User: Which surface of ADP-ribose pyrophosphatase from Eubacteriales does this 92-residue minibinder cover?

Target: MDNYSLSVGVIVIKDSKVLLVKHNYGSANGKYLNPGGFLKDGELPEEAAVREVFEETGVKISPVGMIAVRCRSNEWYMVFKADYVEGEPCANTEENDEAVFMDIDEALSNPLVTDTAKTLIQTVLCGKVIPAVDCRKNRWMYSVDNMTCV

Starting binder: GKKDDDDDDDDFDDDDDDVFFVISPDGLGLPTTKDKKGPVTDEQFEKFLEHAARQAKALSKNEKNSPQAQYIVNVMLAFAKEYLEDQAKKKQ

Structure prediction before any mutation:
């Protein structure tokens, strides 16, 4: 089928700290960034957010709303603010050397935190989100011709 | 899930295709890097709509991804609402 990519990123705030992972591969090797990953077939973005954060860090979260989107020809990256629910960060050593709650002020000034992650953290701190969407419950019966639920 | 590190560090090699919006109290914005800040332009928003339409169409070809296609349409509509409200405020 078409080569498309749907992915999520997640900014998880707990108290005055943000959840970051330190990659051990690729272009971000040795840098901290927000957790995230690709959607599976049939998976909704909020479901992927919960799954990916748990797989990468062991932390359970509850998505609040969308704060950013990045789009390219074959890629669609959706970023959520999420509330911490439970769990102590523990890195998945196959992909990450660390999983930590880093103080937000430290994260924003730390040269090892990616510029994209800093931007997303700043975005969350402004407080506005687009509320989470659950298409399965209110389903895909919504129509673009009718901007209301049917 | 380990694919998003490339997205975090990608340069803007092809400006026509790469669109990155953030939600701010003033509406849709561009990510702030250093001192570069600016409103979303009509051109950028039109490109976003093209990406959304293309992705939703591609997702619809597989019945398992119909909820994902609807999700993308809903995101497009939510961002369009933010964008249009911003434009209305600027005309006041």
């Amino acid at each position: 089928m078409d080569n498309y990519s749907l992915s999520v990123g997640v900014i998880v705030i707990k108290d005055s700290k943000v959840l970051l992972v330190k990659h051990n591969y690729g272009s971000a090797n040795g840098k901290y960034l927000n957790p995230g990953g690709f959607l599976k077939d049939g998976e909704l973005p909020e479901e992927a957010a919960v799954r990916e954060v748990f797989e990468e860090t062991g932390v359970k979260i509850s998505p609040v709303g969308m704060i950013a989107v990045r789009c390219r020809s074959n890629e669609w990256y959706m970023v959520f603010k999420a509330d911490y629910v439970e769990g102590e960060p523990c890195a998945n050593t196959e992909e990450n050397d660390e999983a930590v709650f880093m103080d937000i002020d430290e994260a924003l000034s730390n040269p090892l935190v990616t510029d994209t992650a800093k931007t997303l953290i700043q975005t969350v701190l402004c407080g506005k989100v687009i509320p989470a969407v659950d298409c399965r419950k209110n389903r895909w019966m919504y129509s673009v011709d009718n901007m209301t639920c049917v | 899930g380990k694919k998003d590190d490339d997205d975090d560090d990608d340069d803007f090699d092809d400006d026509d295709d790469d669109v990155f919006f953030v939600i701010s109290p003033d509406g849709l914005g561009l990510p702030t890097t250093k001192d570069k800040k600016g409103p979303v332009t009509d051109e950028q928003f039109e490109k976003f709509l093209e990406h959304a339409a293309r992705q939703a169409k591609a997702l619809s070809k597989n019945e398992k991804n119909s909820p994902q296609a609807q999700y993308i349409v809903n995101v497009m509509l939510a961002f369009a609402k933010e964008y249009l409200e911003d434009q209305a405020k600027k005309k006041q």

Advisor: It covers the target strand from Met66 to Arg72 and its surroundings. Binder Val19, Phe21 and Ile23 pair with that strand through backbone hydrogen bonds, while two binder helices lie across target Trp76 and Met66. All structures and outcomes here are computed, not measured.

User: Does I23T+Q55H make the association less stable?

Advisor: No, predicted stability is about the same, so the starting binder remains the running best. Thr23 keeps isoleucine's contacts and adds a hydrogen bond to the backbone of target Lys128. His55 reaches beyond target Trp76 to Tyr4, Asn74 and Glu75, without evident benefit.

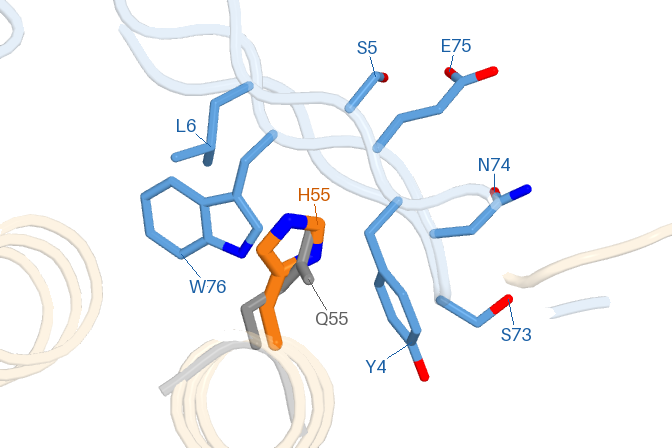
Q55H near target Tyr4 and Trp76, with the old side chain gray, the new one orange and target residues blue. In every panel, a dashed line is a polar contact in that particular model; the text goes by what most predictions agree on, which may be fewer bonds.

User: Is F21E+S24T+Y71F an improvement or a regression?

Advisor: A large predicted regression. Glu21 loses the backbone pairing with target Val69, and Phe71 lacks the hydroxyl that bonded to target Glu46. Thr24, like serine, only grazes the target. The binder shifts and Val19 unpairs from target Cys71, so a disrupted strand is a plausible cause.

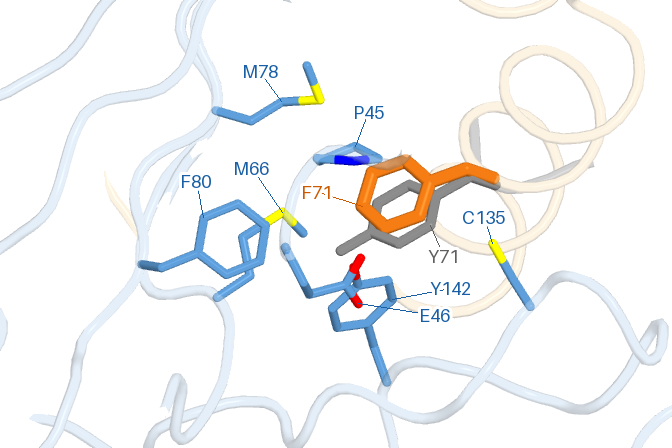
Y71F with target Pro45, Glu46 and Met78.

User: Is binding lost with D7K+H51N?

Advisor: Yes, predicted binding declines. Asp7 only brushes target Arg72, and Lys7 finds no lasting partner. In the first helix, Asn51 adds hydrogen bonds to target Ser73 and Trp76 but gives up histidine's packing against Arg72 and Trp76. Either replacement could be responsible.

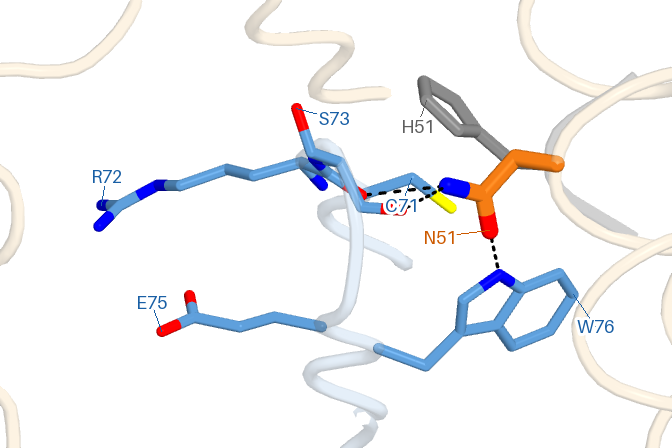
H51N with target Cys71, Arg72 and Trp76.

User: Does F20Y+S24D+L59R bind more tightly or more loosely than the running best?

Advisor: More loosely, by prediction. Phe20 lies against target Arg70, Thr116 and Leu120, whereas Tyr20 keeps only Arg70. Asp24 makes no steady contact, and Arg59 swaps packing on target Tyr4 for a backbone hydrogen bond. The binder shifts, losing the salt bridge from its Asp18 to target Arg70.

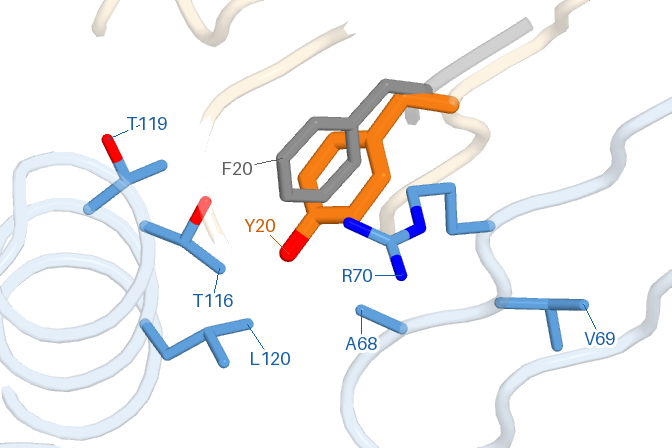
F20Y with target Arg70, Thr116 and Leu120.

User: Were the binder to carry G1Y+F20M+A52L, how would it fare?

Advisor: Likely far worse than the running best. Met20 also loses target Thr116 and Leu120. Leu52 loses alanine's contact with target Trp76, perhaps because the space suits a small side chain. Tyr1, at the previously free terminus, merely skims target Tyr25 and Glu95.

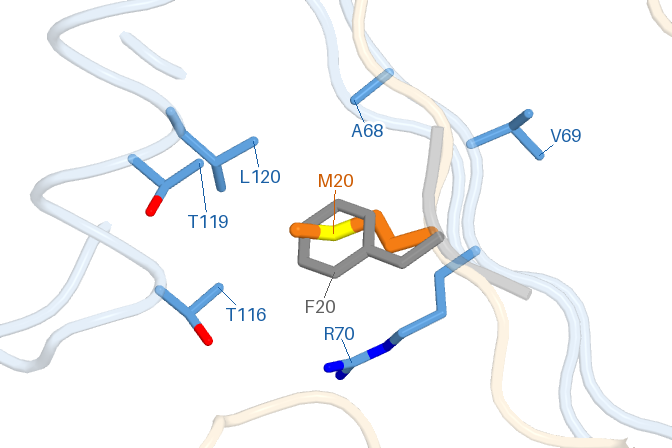
F20M with target Arg70, Thr116 and Leu120.

User: How does F20L+N65D alter the interaction?

Advisor: The modelled interaction is greatly diminished. Leu20 likewise retains only target Arg70, suggesting that phenylalanine's flat, nonpolar ring fits best, though it is never replaced alone. Between the helices, Asp65 loses asparagine's hydrogen bonds to target Tyr4 and Gly42; a carboxylate cannot donate to a backbone carbonyl.

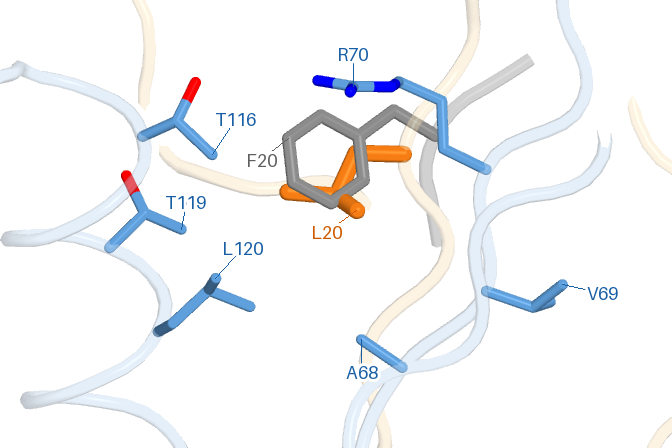
F20L with target Arg70, Thr116 and Leu120.

User: Does D9G+I23T destabilize the association?

Advisor: No, computed stability is about the same. Gly9 gives up only a faint contact with target Thr114. Thr23 keeps the pairing with target Ile67 and adds hydrogen bonds to the backbones of Ile67 and Lys128, which may offset its smaller nonpolar surface.

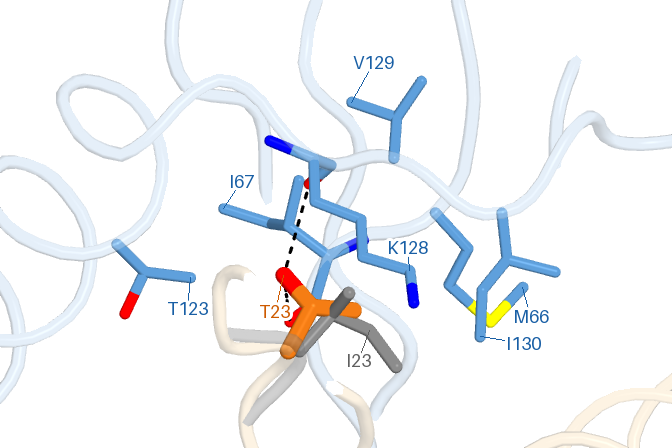
I23T with target Ile67, Lys128 and Ile130.

User: In terms of binding, is D4L+S24A+H51N a step forward or back?

Advisor: A step back, as predicted. Leu4 gains contact with target Phe38 and Tyr77, while Ala24 stays as marginal as serine. Asn51 again loses packing against target Arg72 and Trp76, a possible cost shared with D7K+H51N. The starting binder is still the running best.

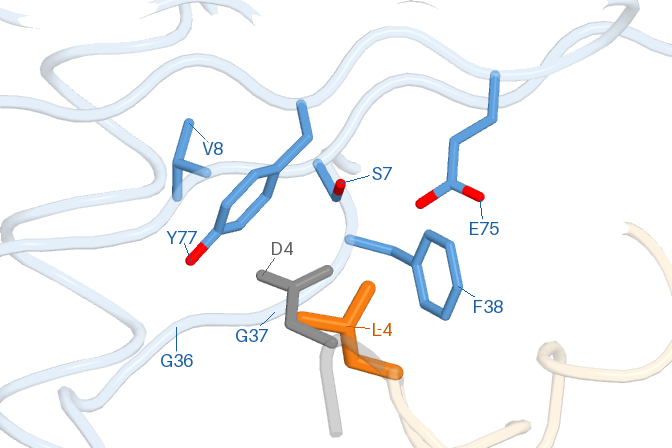
D4L with target Phe38 and Tyr77.

User: Is binding lost with F21L+E82L?

Advisor: No, a gain is predicted, and this design becomes the running best. Leu21 preserves the backbone pairing with target Val69. In the second helix, Leu82 trades glutamate's salt bridge to target Lys128 for nonpolar contact with Val144 and Met147. Binder Lys81 also gains a salt bridge to target Asp145. That new patch may explain the gain, but neither replacement is isolated.

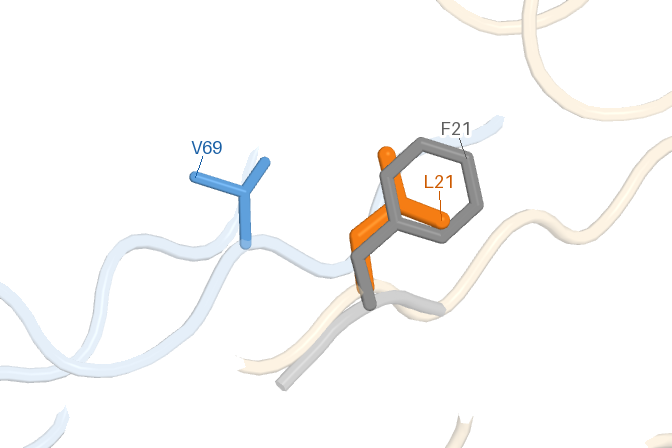
F21L beside target Val69.

User: Does adding P25E+Y71L+A78S tighten or loosen binding?

Advisor: Neither; it is expected to bind about as well, and is not kept. Glu25 loosens proline's contact with target Cys126. Leu71 loses the hydrogen bonds to target Glu46 and Tyr142 but still meets Pro45 and Met78. Ser78 exchanges contact with target Ile130 for a bond to Tyr142's backbone, perhaps compensating.

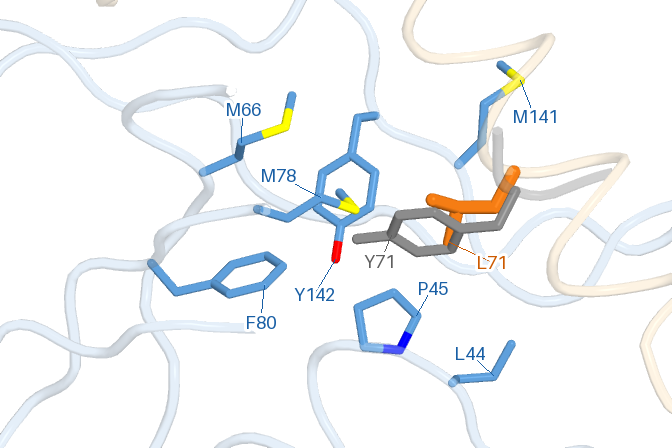
Y71L with target Pro45, Met78 and Tyr142.

User: How would the running best fare with V19M+P67W+L82Y?

Advisor: Likely far worse. Met19 keeps the pairing with target Cys71, and Trp67 lies against target Cys135 and Arg136, where proline makes little contact. Tyr82, however, leaves target Val144 and Met147 and only brushes Lys128. Losing that patch may matter, as may putting a bulky ring early in the second helix.

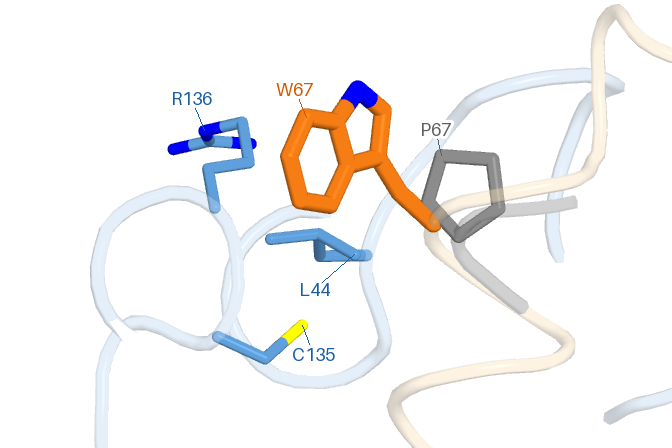
P67W with target Leu44, Cys135 and Arg136.

User: What does K47Q+H51N+Q55M do to the interaction?

Advisor: The predicted interaction is enhanced, making this the running best. Position 47 has no steady contact either way. Met55 keeps glutamine's contacts with target Tyr4, Leu6 and Trp76, drops a hydrogen bond to Ser5, and adds Asn74 and Glu75. Asn51 bonds to the backbones of target Cys71 and Ser73 and now retains Arg72. Since H51N also appears in poorer designs, its value may depend on its neighbors.

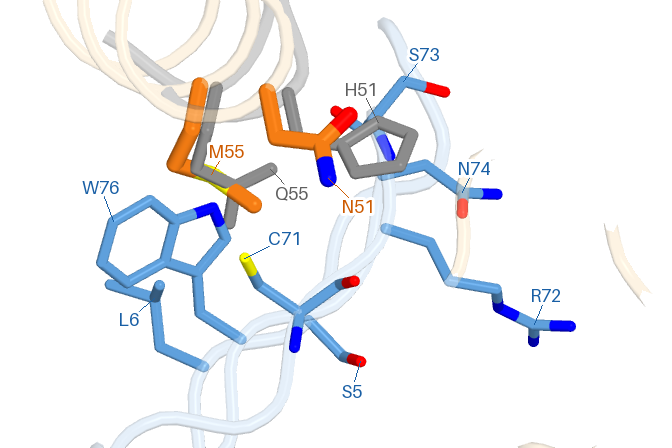
Q55M and H51N with target Leu6, Cys71, Ser73 and Trp76.

User: Does D4L+F12V+I23L make the association less stable?

Advisor: No, modelled stability hardly changes, and the running best stands. Leu4 loses aspartate's contact with target Phe38, and Val12 loses phenylalanine's with Arg70, Cys71 and Glu75. Leu23 keeps isoleucine's contacts and adds target Val129. Those loop contacts seem dispensable, or are compensated.

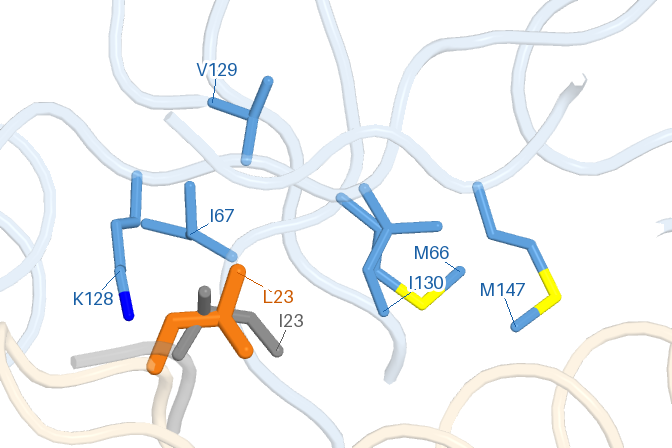
I23L with target Ile67, Val129 and Ile130.

User: Is D15N+V19L+V22E an improvement or a regression?

Advisor: A predicted regression. Asn15 loses the salt bridge to target Arg72. Glu22 abandons valine's partners, target Ala68 and Thr123, for a salt bridge to Arg70, and Leu19 touches target Cys71 without backbone pairing. The strand slips by two residues, pairing binder Leu21 with target Cys71, possibly because the new charge pulls it along.

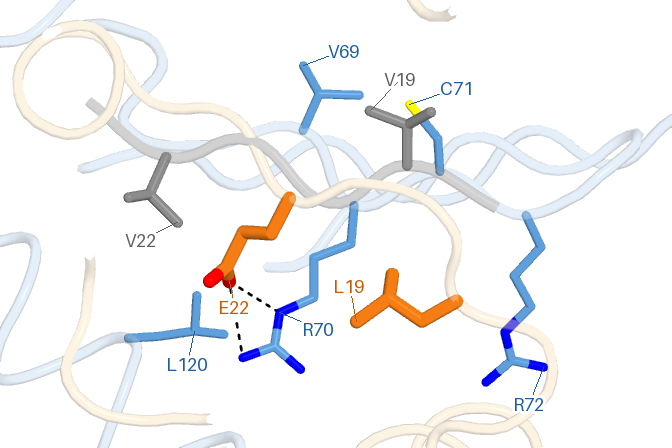
V22E and V19L near target Arg70 and Cys71, with the old binder laid onto the new pose.

User: Is binding lost with K3Y+D4L?

Advisor: No, it is predicted to be preserved, though the design is not carried forward. Tyr3 only grazes target Phe38, which lysine rests against, while Leu4 keeps aspartate's contact with it. Extra nonpolar bulk near the terminus appears to add little.

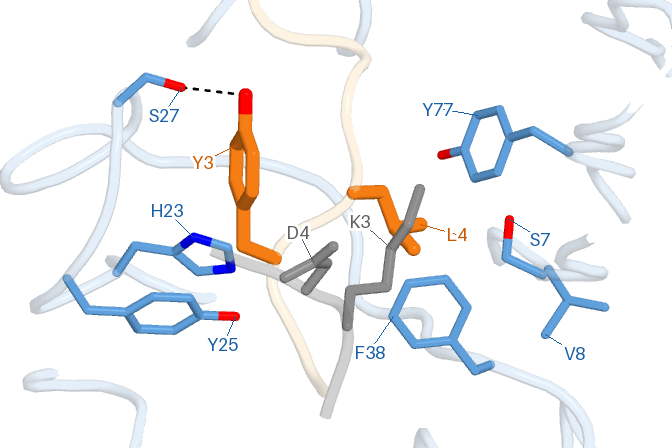
K3Y and D4L with target His23, Phe38 and Tyr77.

User: Does K2E+I23L bind more tightly or more loosely?

Advisor: Neither; computed binding is on par with the running best. Glu2 loses lysine's backbone hydrogen bond to target Glu95 and sits near the like charges of Glu55 and Glu95, with no evident net penalty. Leu23 again adds target Val129 while preserving the pairing.

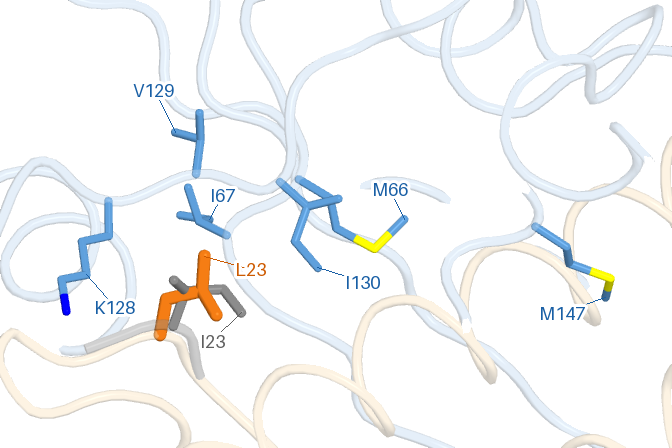
I23L with target Lys128, Val129 and Ile130.

User: Which design is best overall?

Advisor: The one carrying F21L+K47Q+H51N+Q55M+E82L, which has a confidently modelled interface and is predicted to bind far better than the start.

Final binder: GKKDDDDDDDDFDDDDDDVFLVISPDGLGLPTTKDKKGPVTDEQFEQFLENAARMAKALSKNEKNSPQAQYIVNVMLAFAKLYLEDQAKKKQ

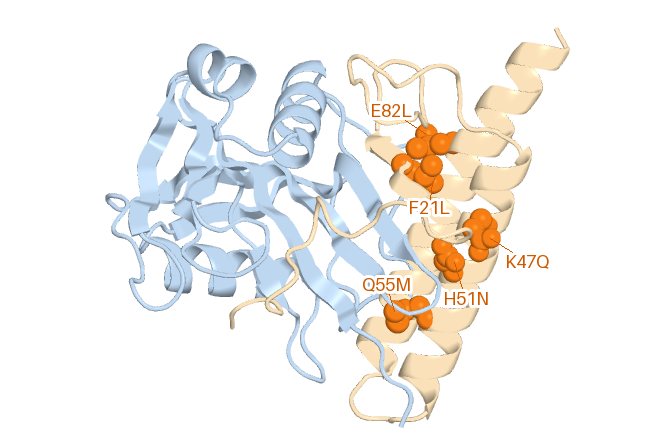
The whole final complex, with the target pale blue, the binder pale orange and the side chains that differ from the start as orange spheres.

User: What does this target want from a binder?

Advisor: The predictions favor a strand held in register, with binder positions 19, 21 and 23 paired to target Cys71, Val69 and Ile67. They favor phenylalanine at 20, against target Arg70 and Leu120, and uncharged residues such as leucine at 21 and valine at 22. Position 23 accepts isoleucine, leucine or threonine.

In the helices, they favor small Ala52 against target Trp76, Met55 across target Tyr4, Leu6 and Trp76, Asn51 in combination with Met55, and Leu82 on target Val144 and Met147. Between the helices, Asn65 supplies a hydrogen bond to target Gly42.

They argue against replacing Phe20, putting glutamate at 21 or 22, or aspartate at 65, and adding bulk at 52, 67 or 82, while the early loop seems to offer little gain. Because the replacements come in groups, each single-position preference remains an inference.